Scientist: The starting design is a 63-residue minibinder against an ArnR1-like winged helix-turn-helix domain-containing protein from Bacillota.

Target: MSSSELRYLIAANDLAKELQSVKQTDIANRLHVTKVSAYNAIERLREKEYIEKNDRKIVLTDRGREVLNEYMTIIRFMSAHLSLHCGTTENQAYEDALNATCAFSDVTRNGVANFIKSEMKGAQQALID

Starting design: SERRLVRRLLREAADVMRRAAGPDSPDARAARARLFLAIFIGEREGEDPDDLRAEFDRLLREN

Co-folded model of the target and the binder:
Amino acid sequence: MSSSELRYLIAANDLAKELQSVKQTDIANRLHVTKVSAYNAIERLREKEYIEKNDRKIVLTDRGREVLNEYMTIIRFMSAHLSLHCGTTENQAYEDALNATCAFSDVTRNGVANFIKSEMKGAQQALID
Amino acid sequence: SERRLVRRLLREAADVMRRAAGPDSPDARAARARLFLAIFIGEREGEDPDDLRAEFDRLLREN
């Protein structure tokens, strides 16, 4: 998944925690993008079956939540360690972790996510948010 | 085992770094983040961090 597509999926997931009903315009506003750009990205995510549109309501599918969890497991772990150990700002550490995670091969990303889950089970609960 | 994962991470990091336009480019930042992860996992597997950094440097010089 591209870093651009991932940002839309993250935004949809975060908004779902804040709102009872997430609409395309909510995502566009969160990301500061045009209505057309949001429409096109959301349609790509729907085609990949990561989201559904039910009467203008945007909802993550089980597949979408699973793939997002894999990416975010790595991103949160790397971001925290980069911020603590490498002297980067929290915002730069997040951006670096996101870009690095999107550059992994599928096999490597899965292996890294599984390692982190095994190593940091329970201890990483506070970093999921 | 995780030692194979470490070696894959080092090679992929070196490949990304080789393509980087400069030391502060997004690719260079991504490669350093991947190298950090390789070293973190490698230490848990009993590898010496200095040996892993040397391996990364060697991989960078490959044609």
């Amino acid at each position: 998944m591209s870093s651009s597509e991932l940002r839309y999926l993250i935004a949809a997931n975060d908004l779902a925690k804040e709102l009872q009903s997430v609409k395309q315009t909510d995502i566009a506003n969160r990301l500061h993008v045009t209505k057309v750009s949001a429409y096109n990205a959301i349609e790509r995510l729907r085609e990949k079956e990561y989201i559904e549109k039910n009467d203008r309501k945007i909802v993550l599918t089980d597949r979408g939540r699973e793939v997002l969890n894999e990416y975010m497991t790595i991103i949160r772990f790397m971001s925290a360690h980069l911020s603590l150990h490498c002297g980067t700002t929290e915002n730069q550490a997040y951006e670096d972790a996101l870009n690095a995670t999107c550059a992994f091969s599928d096999v490597t990303r899965n292996g890294v996510a599984n390692f982190i889950k095994s190593e940091m089970k329970g201890a990483q609960q506070a970093l999921i948010d | 085992s995780e030692r194979r994962l470490v070696r894959r991470l080092l090679r992929e990091a070196a490949d990304v770094m080789r393509r980087a336009a400069g030391p502060d480019s997004p690719d260079a930042r991504a490669a350093r983040a991947r190298l950090f992860l390789a070293i973190f996992i490698g230490e848990r597997e009993g590898e010496d961090p200095d040996d892993l950094r040397a391996e990364f440097d060697r991989l960078l010089r490959e044609n």

How does it sit?

Colleague: All structures and binding effects here come from computation, not laboratory measurement. On binder helix 1, L5, R8, L9 and E12 meet the target between F104 and V112. Binder helix 2 lays A30, A33, R34, F36, L37, F40 and I41 across a largely hydrophobic surface. At either end, binder R29 and R44 form salt bridges with target D96 and E119.

Scientist: Is the variant with E2N, F36S and F40Y better, worse or the same?

Colleague: Far better, by prediction, so it becomes the parent, the design later swaps build on. In helix 2, S36 hydrogen-bonds to target H81, where F36 only packed. Y40 keeps target H81 and F115 but leaves F77, while N2 in helix 1 largely lets go of F115. The new hydrogen bond may help, but no swap is isolated.

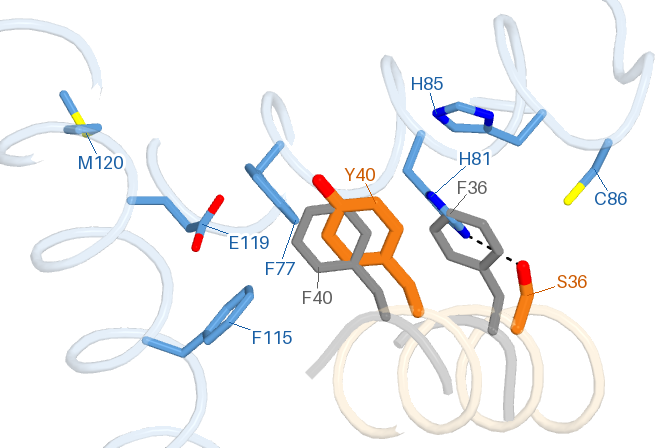
F40Y and F36S near target F77, H81 and F115, with old side chains gray, new ones orange and target residues blue. Here and below, any dashes link polar atoms that lie close in one sampled model; the discussion ignores those that don't recur across predictions.

Scientist: Are E12D, A33E and I41V favourable together?

Colleague: No, they are predicted to be strongly unfavourable, with no reliable placement on the target. In the parent, E12 hydrogen-bonds to target S105 and T108, A33 meets target L82, and I41 meets target F115. Burying a charge beside that leucine could be costly, though the other swaps may contribute.

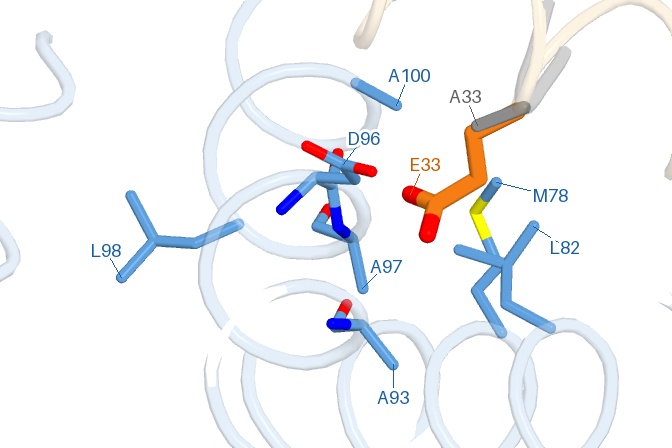
A33E overlaid on the parent's pose, near target M78, L82 and D96.

Scientist: N2L with A30K: good idea or bad?

Colleague: Bad idea; predicted binding drops sharply, and the pose is uncertain. The parent's N2 only grazes target F115, whereas its A30 nestles against target N99 and A100. A long, charged lysine may not fit there.

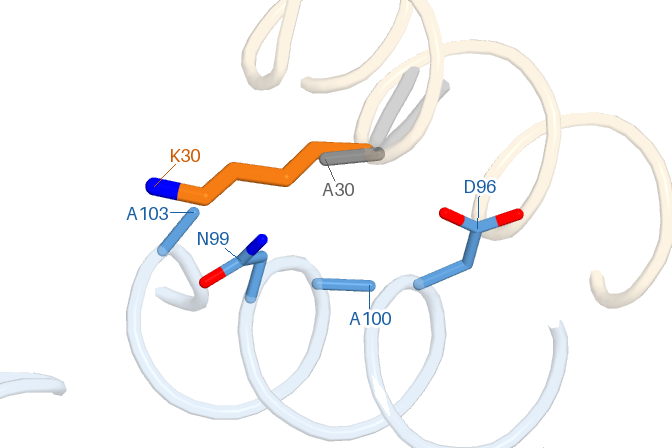
A30K overlaid on the parent's pose, near target D96, N99 and A100.

Scientist: How would you classify the effect of R8M with R53E?

Colleague: Predicted binding is increased, and this is the new parent. M8 lies against target V107 and T108 as arginine did, without the charge. Binder L5 gains target T108, and binder R44 loses some packing with target E119. Position 53, in helix 3, has no lasting target contact either way. These contacts don't settle which swap helps.

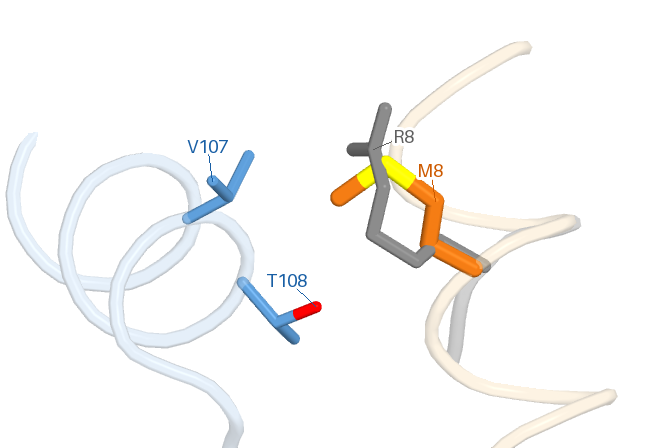
R8M beside target V107 and T108.

Scientist: Can R34I be regarded as beneficial?

Colleague: Yes, the predicted benefit is large, and the swap carries forward. Arginine hydrogen-bonded to the backbone of target A100 and A103. Isoleucine gives that up but still packs against target A100 and F104. A compact hydrophobic side chain probably suits this patch better than a partly buried charge.

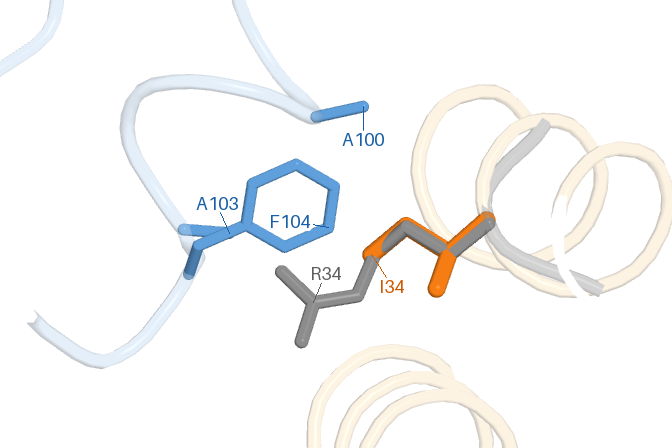
R34I beside target A100, A103 and F104.

Scientist: Is the variant with A33W and L37G a stronger binder?

Colleague: No, it is predicted to be far weaker, with no dependable pose. Tryptophan may crowd target L82, where alanine fitted. Glycine removes the side chain that met target M78 and V112, and tends to destabilize helices. Either could be responsible.

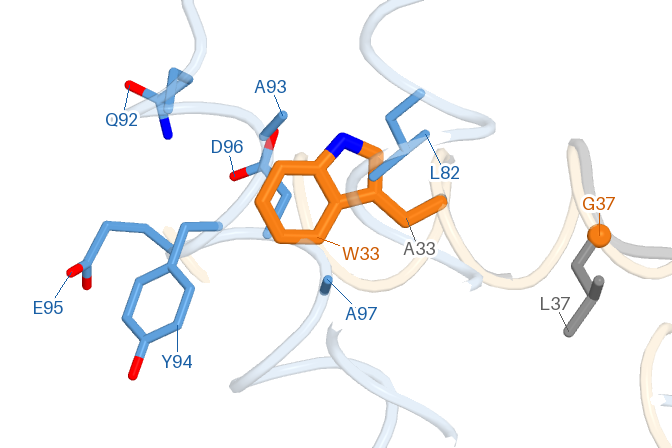
A33W and L37G overlaid on the parent's pose, with target L82, A93 and D96.

Scientist: Is R44E better, worse or the same as the parent?

Colleague: About the same in the prediction, so the parent stays. Late in helix 2, E44 still touches target F115, but the salt bridge to target E119 gives way to neighbouring negative charges. That bridge apparently contributes little.

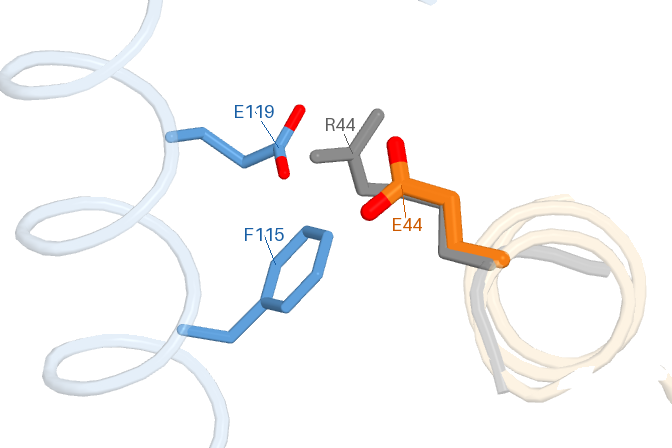
R44E beside target F115 and E119.

Scientist: Is S36Y a favourable swap?

Colleague: It is computed to be neutral, so S36 stays. Tyrosine trades the hydrogen bond to target H81 for packing against H81, L82 and C86. The two kinds of contact may be worth about the same, which also cautions against crediting serine alone for the first step.

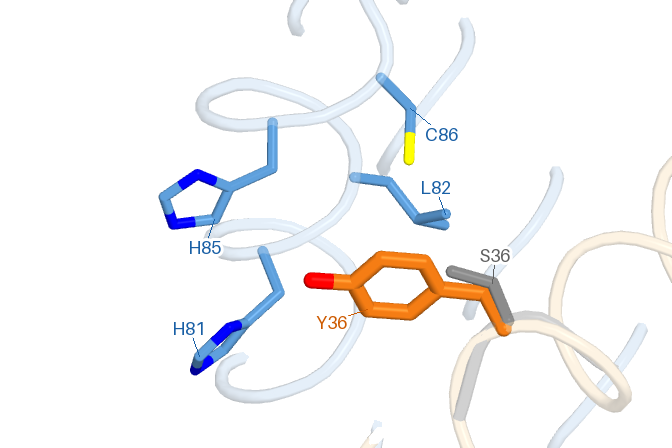
S36Y beside target H81, L82 and C86.

Scientist: E12Y, L37S and R44H: good idea or bad?

Colleague: Bad idea; expected binding falls steeply, and no clear pose emerges. The swaps threaten E12's hydrogen bonds to target S105 and T108, L37's packing with target M78 and V112, and R44's salt bridge. Since position 44 tolerates charge reversal, the first two are likelier causes.

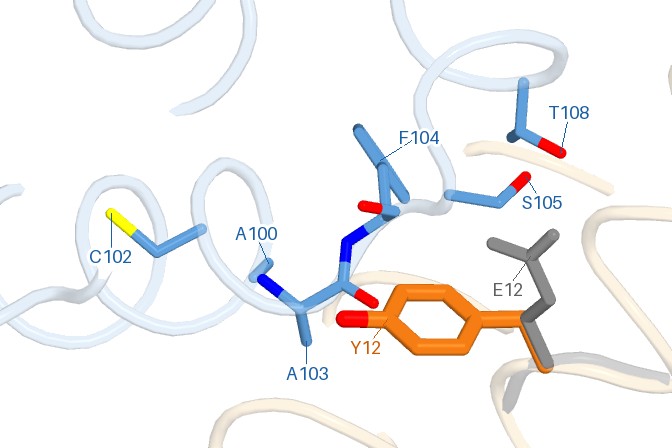
E12Y overlaid on the parent's pose, near target F104, S105 and T108.

Scientist: Do E12D, A33G and Y40M leave binding increased, decreased or unchanged?

Colleague: Essentially unchanged, as modelled, and the parent stands. D12 keeps the hydrogen bonds to target S105 and T108. G33 loosens contact with target L82, while M40 holds target H81 and exchanges F115 for F77. Binder N2 and L5 pick up target F115. Aspartate's tolerance here points toward A33E or I41V as the trouble in the second step.

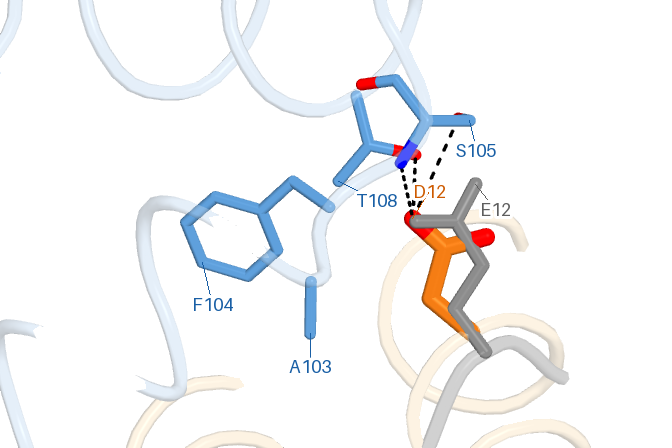
E12D beside target S105 and T108.

Scientist: Is M8L with L37M beneficial?

Colleague: No, it is predicted to be inconsequential and isn't kept. L8 only brushes target V107, where methionine packed. M37 retains target M78 and trades V112 for F77 and H81. Unlike glycine or serine, it preserves hydrophobic bulk, which may be what this position needs.

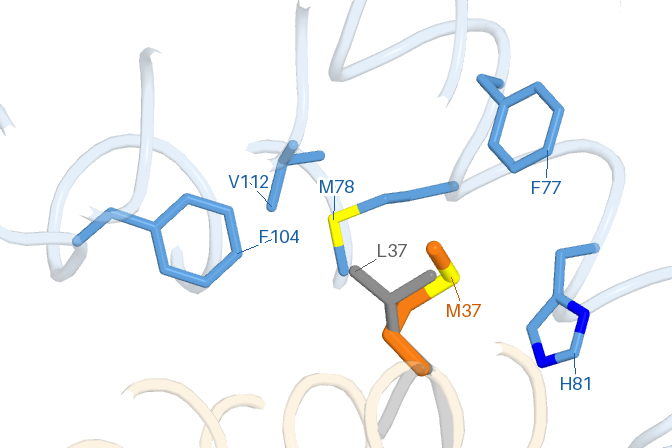
L37M among target F77, M78, H81 and V112.

Scientist: Does I34M with D48E make a stronger binder?

Colleague: No, it is expected to bind about as well, so the parent remains. M34 covers target A100 and F104 just as isoleucine does, consistent with a hydrophobic preference. Binder loop position 48 makes no persistent target contact with either side chain.

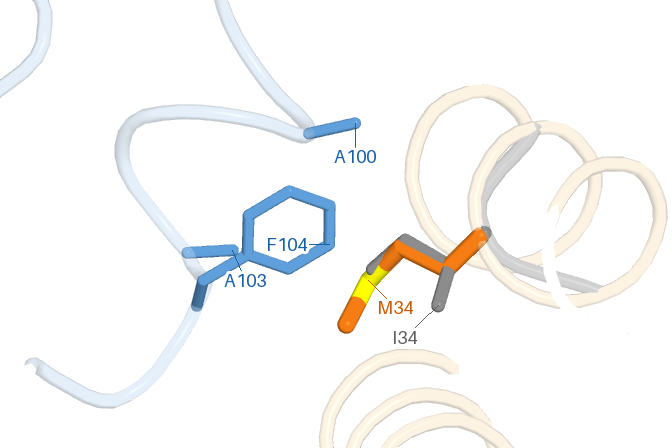
I34M beside target A100, A103 and F104.

Scientist: How does the variant with L9H, I34V and I41V compare with the parent?

Colleague: Far worse, by prediction, without a trustworthy pose. Histidine brings polarity where L9 sat among target F104, T108 and V112. The valines shorten side chains that reached target A100, F104 and F115. Lost hydrophobic packing is plausible, but the blame can't be divided.

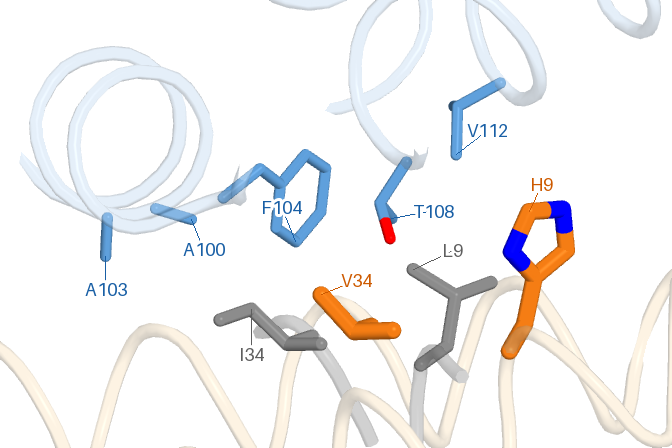
L9H and I34V overlaid on the parent's pose, near target A100, F104, T108 and V112.

Scientist: Would you call R44S favourable?

Colleague: Neutral in the model, and not carried forward. Serine loses the salt bridge to target E119 and scarcely reaches F115, again suggesting that this position's contacts are dispensable.

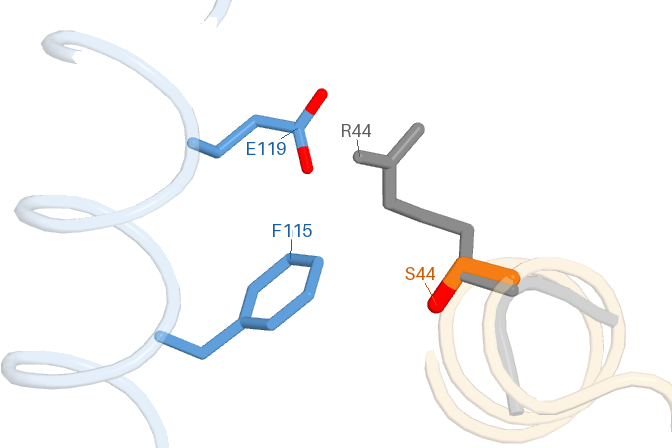
R44S beside target F115 and E119.

Scientist: M8R, V16L and P49R: good idea or bad?

Colleague: Neither, really. Predicted binding holds steady, and the parent stays. R8 meets target V107 as methionine does, L16 in helix 1 skims target A103 as valine does, and position 49 in helix 3 remains off the interface. Arginine's return, albeit with other swaps, suggests M8 isn't essential.

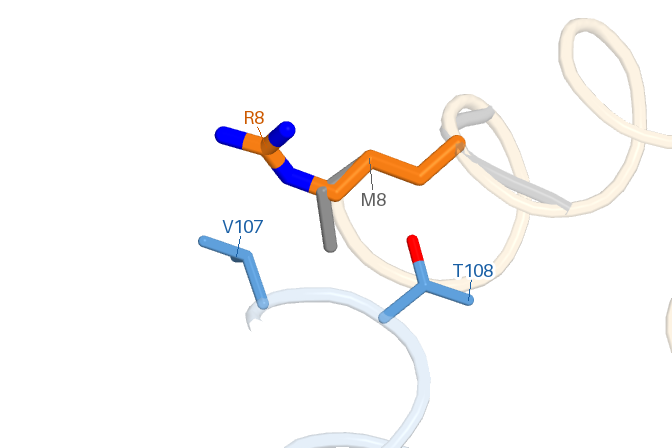
M8R beside target V107 and T108.

Scientist: How would you classify R44K?

Colleague: Computed binding is about unchanged, so R44 stays. Lysine keeps the positive charge, the packing against target F115 and E119, and the salt bridge.

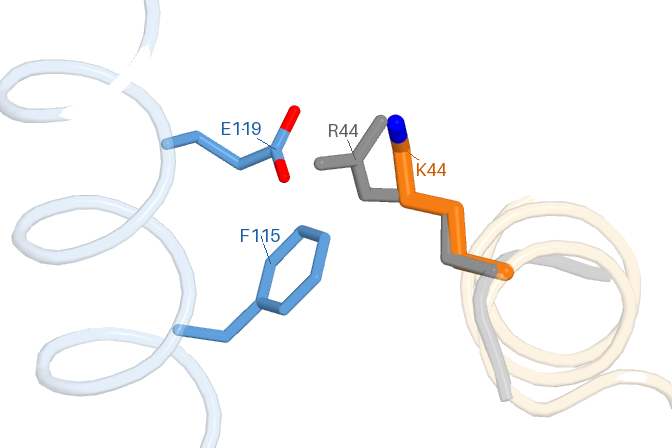
R44K beside target F115 and E119.

Scientist: Can R29K be considered beneficial?

Colleague: No, its predicted effect is negligible. Early in helix 2, arginine rests against target Q92 and forms a salt bridge with D96, while lysine hardly reaches either. This bridge also seems to add little.

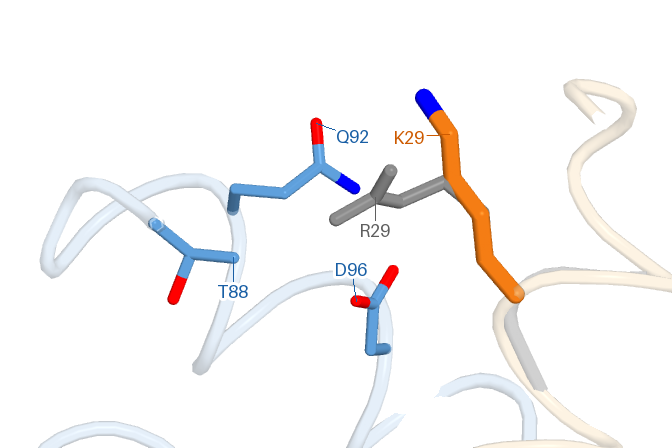
R29K beside target T88, Q92 and D96.

Scientist: Which design ranks highest overall?

Colleague: The parent from the fifth step, carrying E2N, R8M, R34I, F36S, F40Y and R53E. It is predicted to bind far better than the start, with a confidently modelled interface.

Its sequence: SNRRLVRMLLREAADVMRRAAGPDSPDARAARAILSLAIYIGEREGEDPDDLEAEFDRLLREN

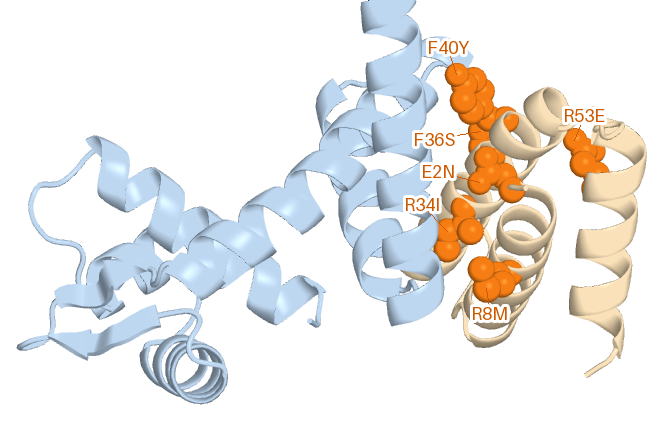
The whole final complex, with the target pale blue, the binder pale orange and side chains that differ from the start as orange spheres.

Scientist: What does this target want from a binder?

Colleague: The predictions favour a hydrophobic centre. The clearest evidence is at binder position 34, with isoleucine or methionine against target A100 and F104. Combined swaps suggest keeping leucine at 9, leucine or methionine at 37, small residues at 30 and 33, and perhaps isoleucine at 41. Glutamate or aspartate at 12 supplies hydrogen bonds to target S105 and T108. Around target H81, serine or tyrosine serves at binder position 36, and tyrosine or methionine at 40. The flanking salt bridges from binder positions 29 and 44 each appear optional.

The predictions argue against arginine at 34. Less certainly, because those swaps come in groups, they also discourage bulky or charged residues at 30 and 33, tyrosine at 12, and polar or undersized replacements for the leucines at 9 and 37.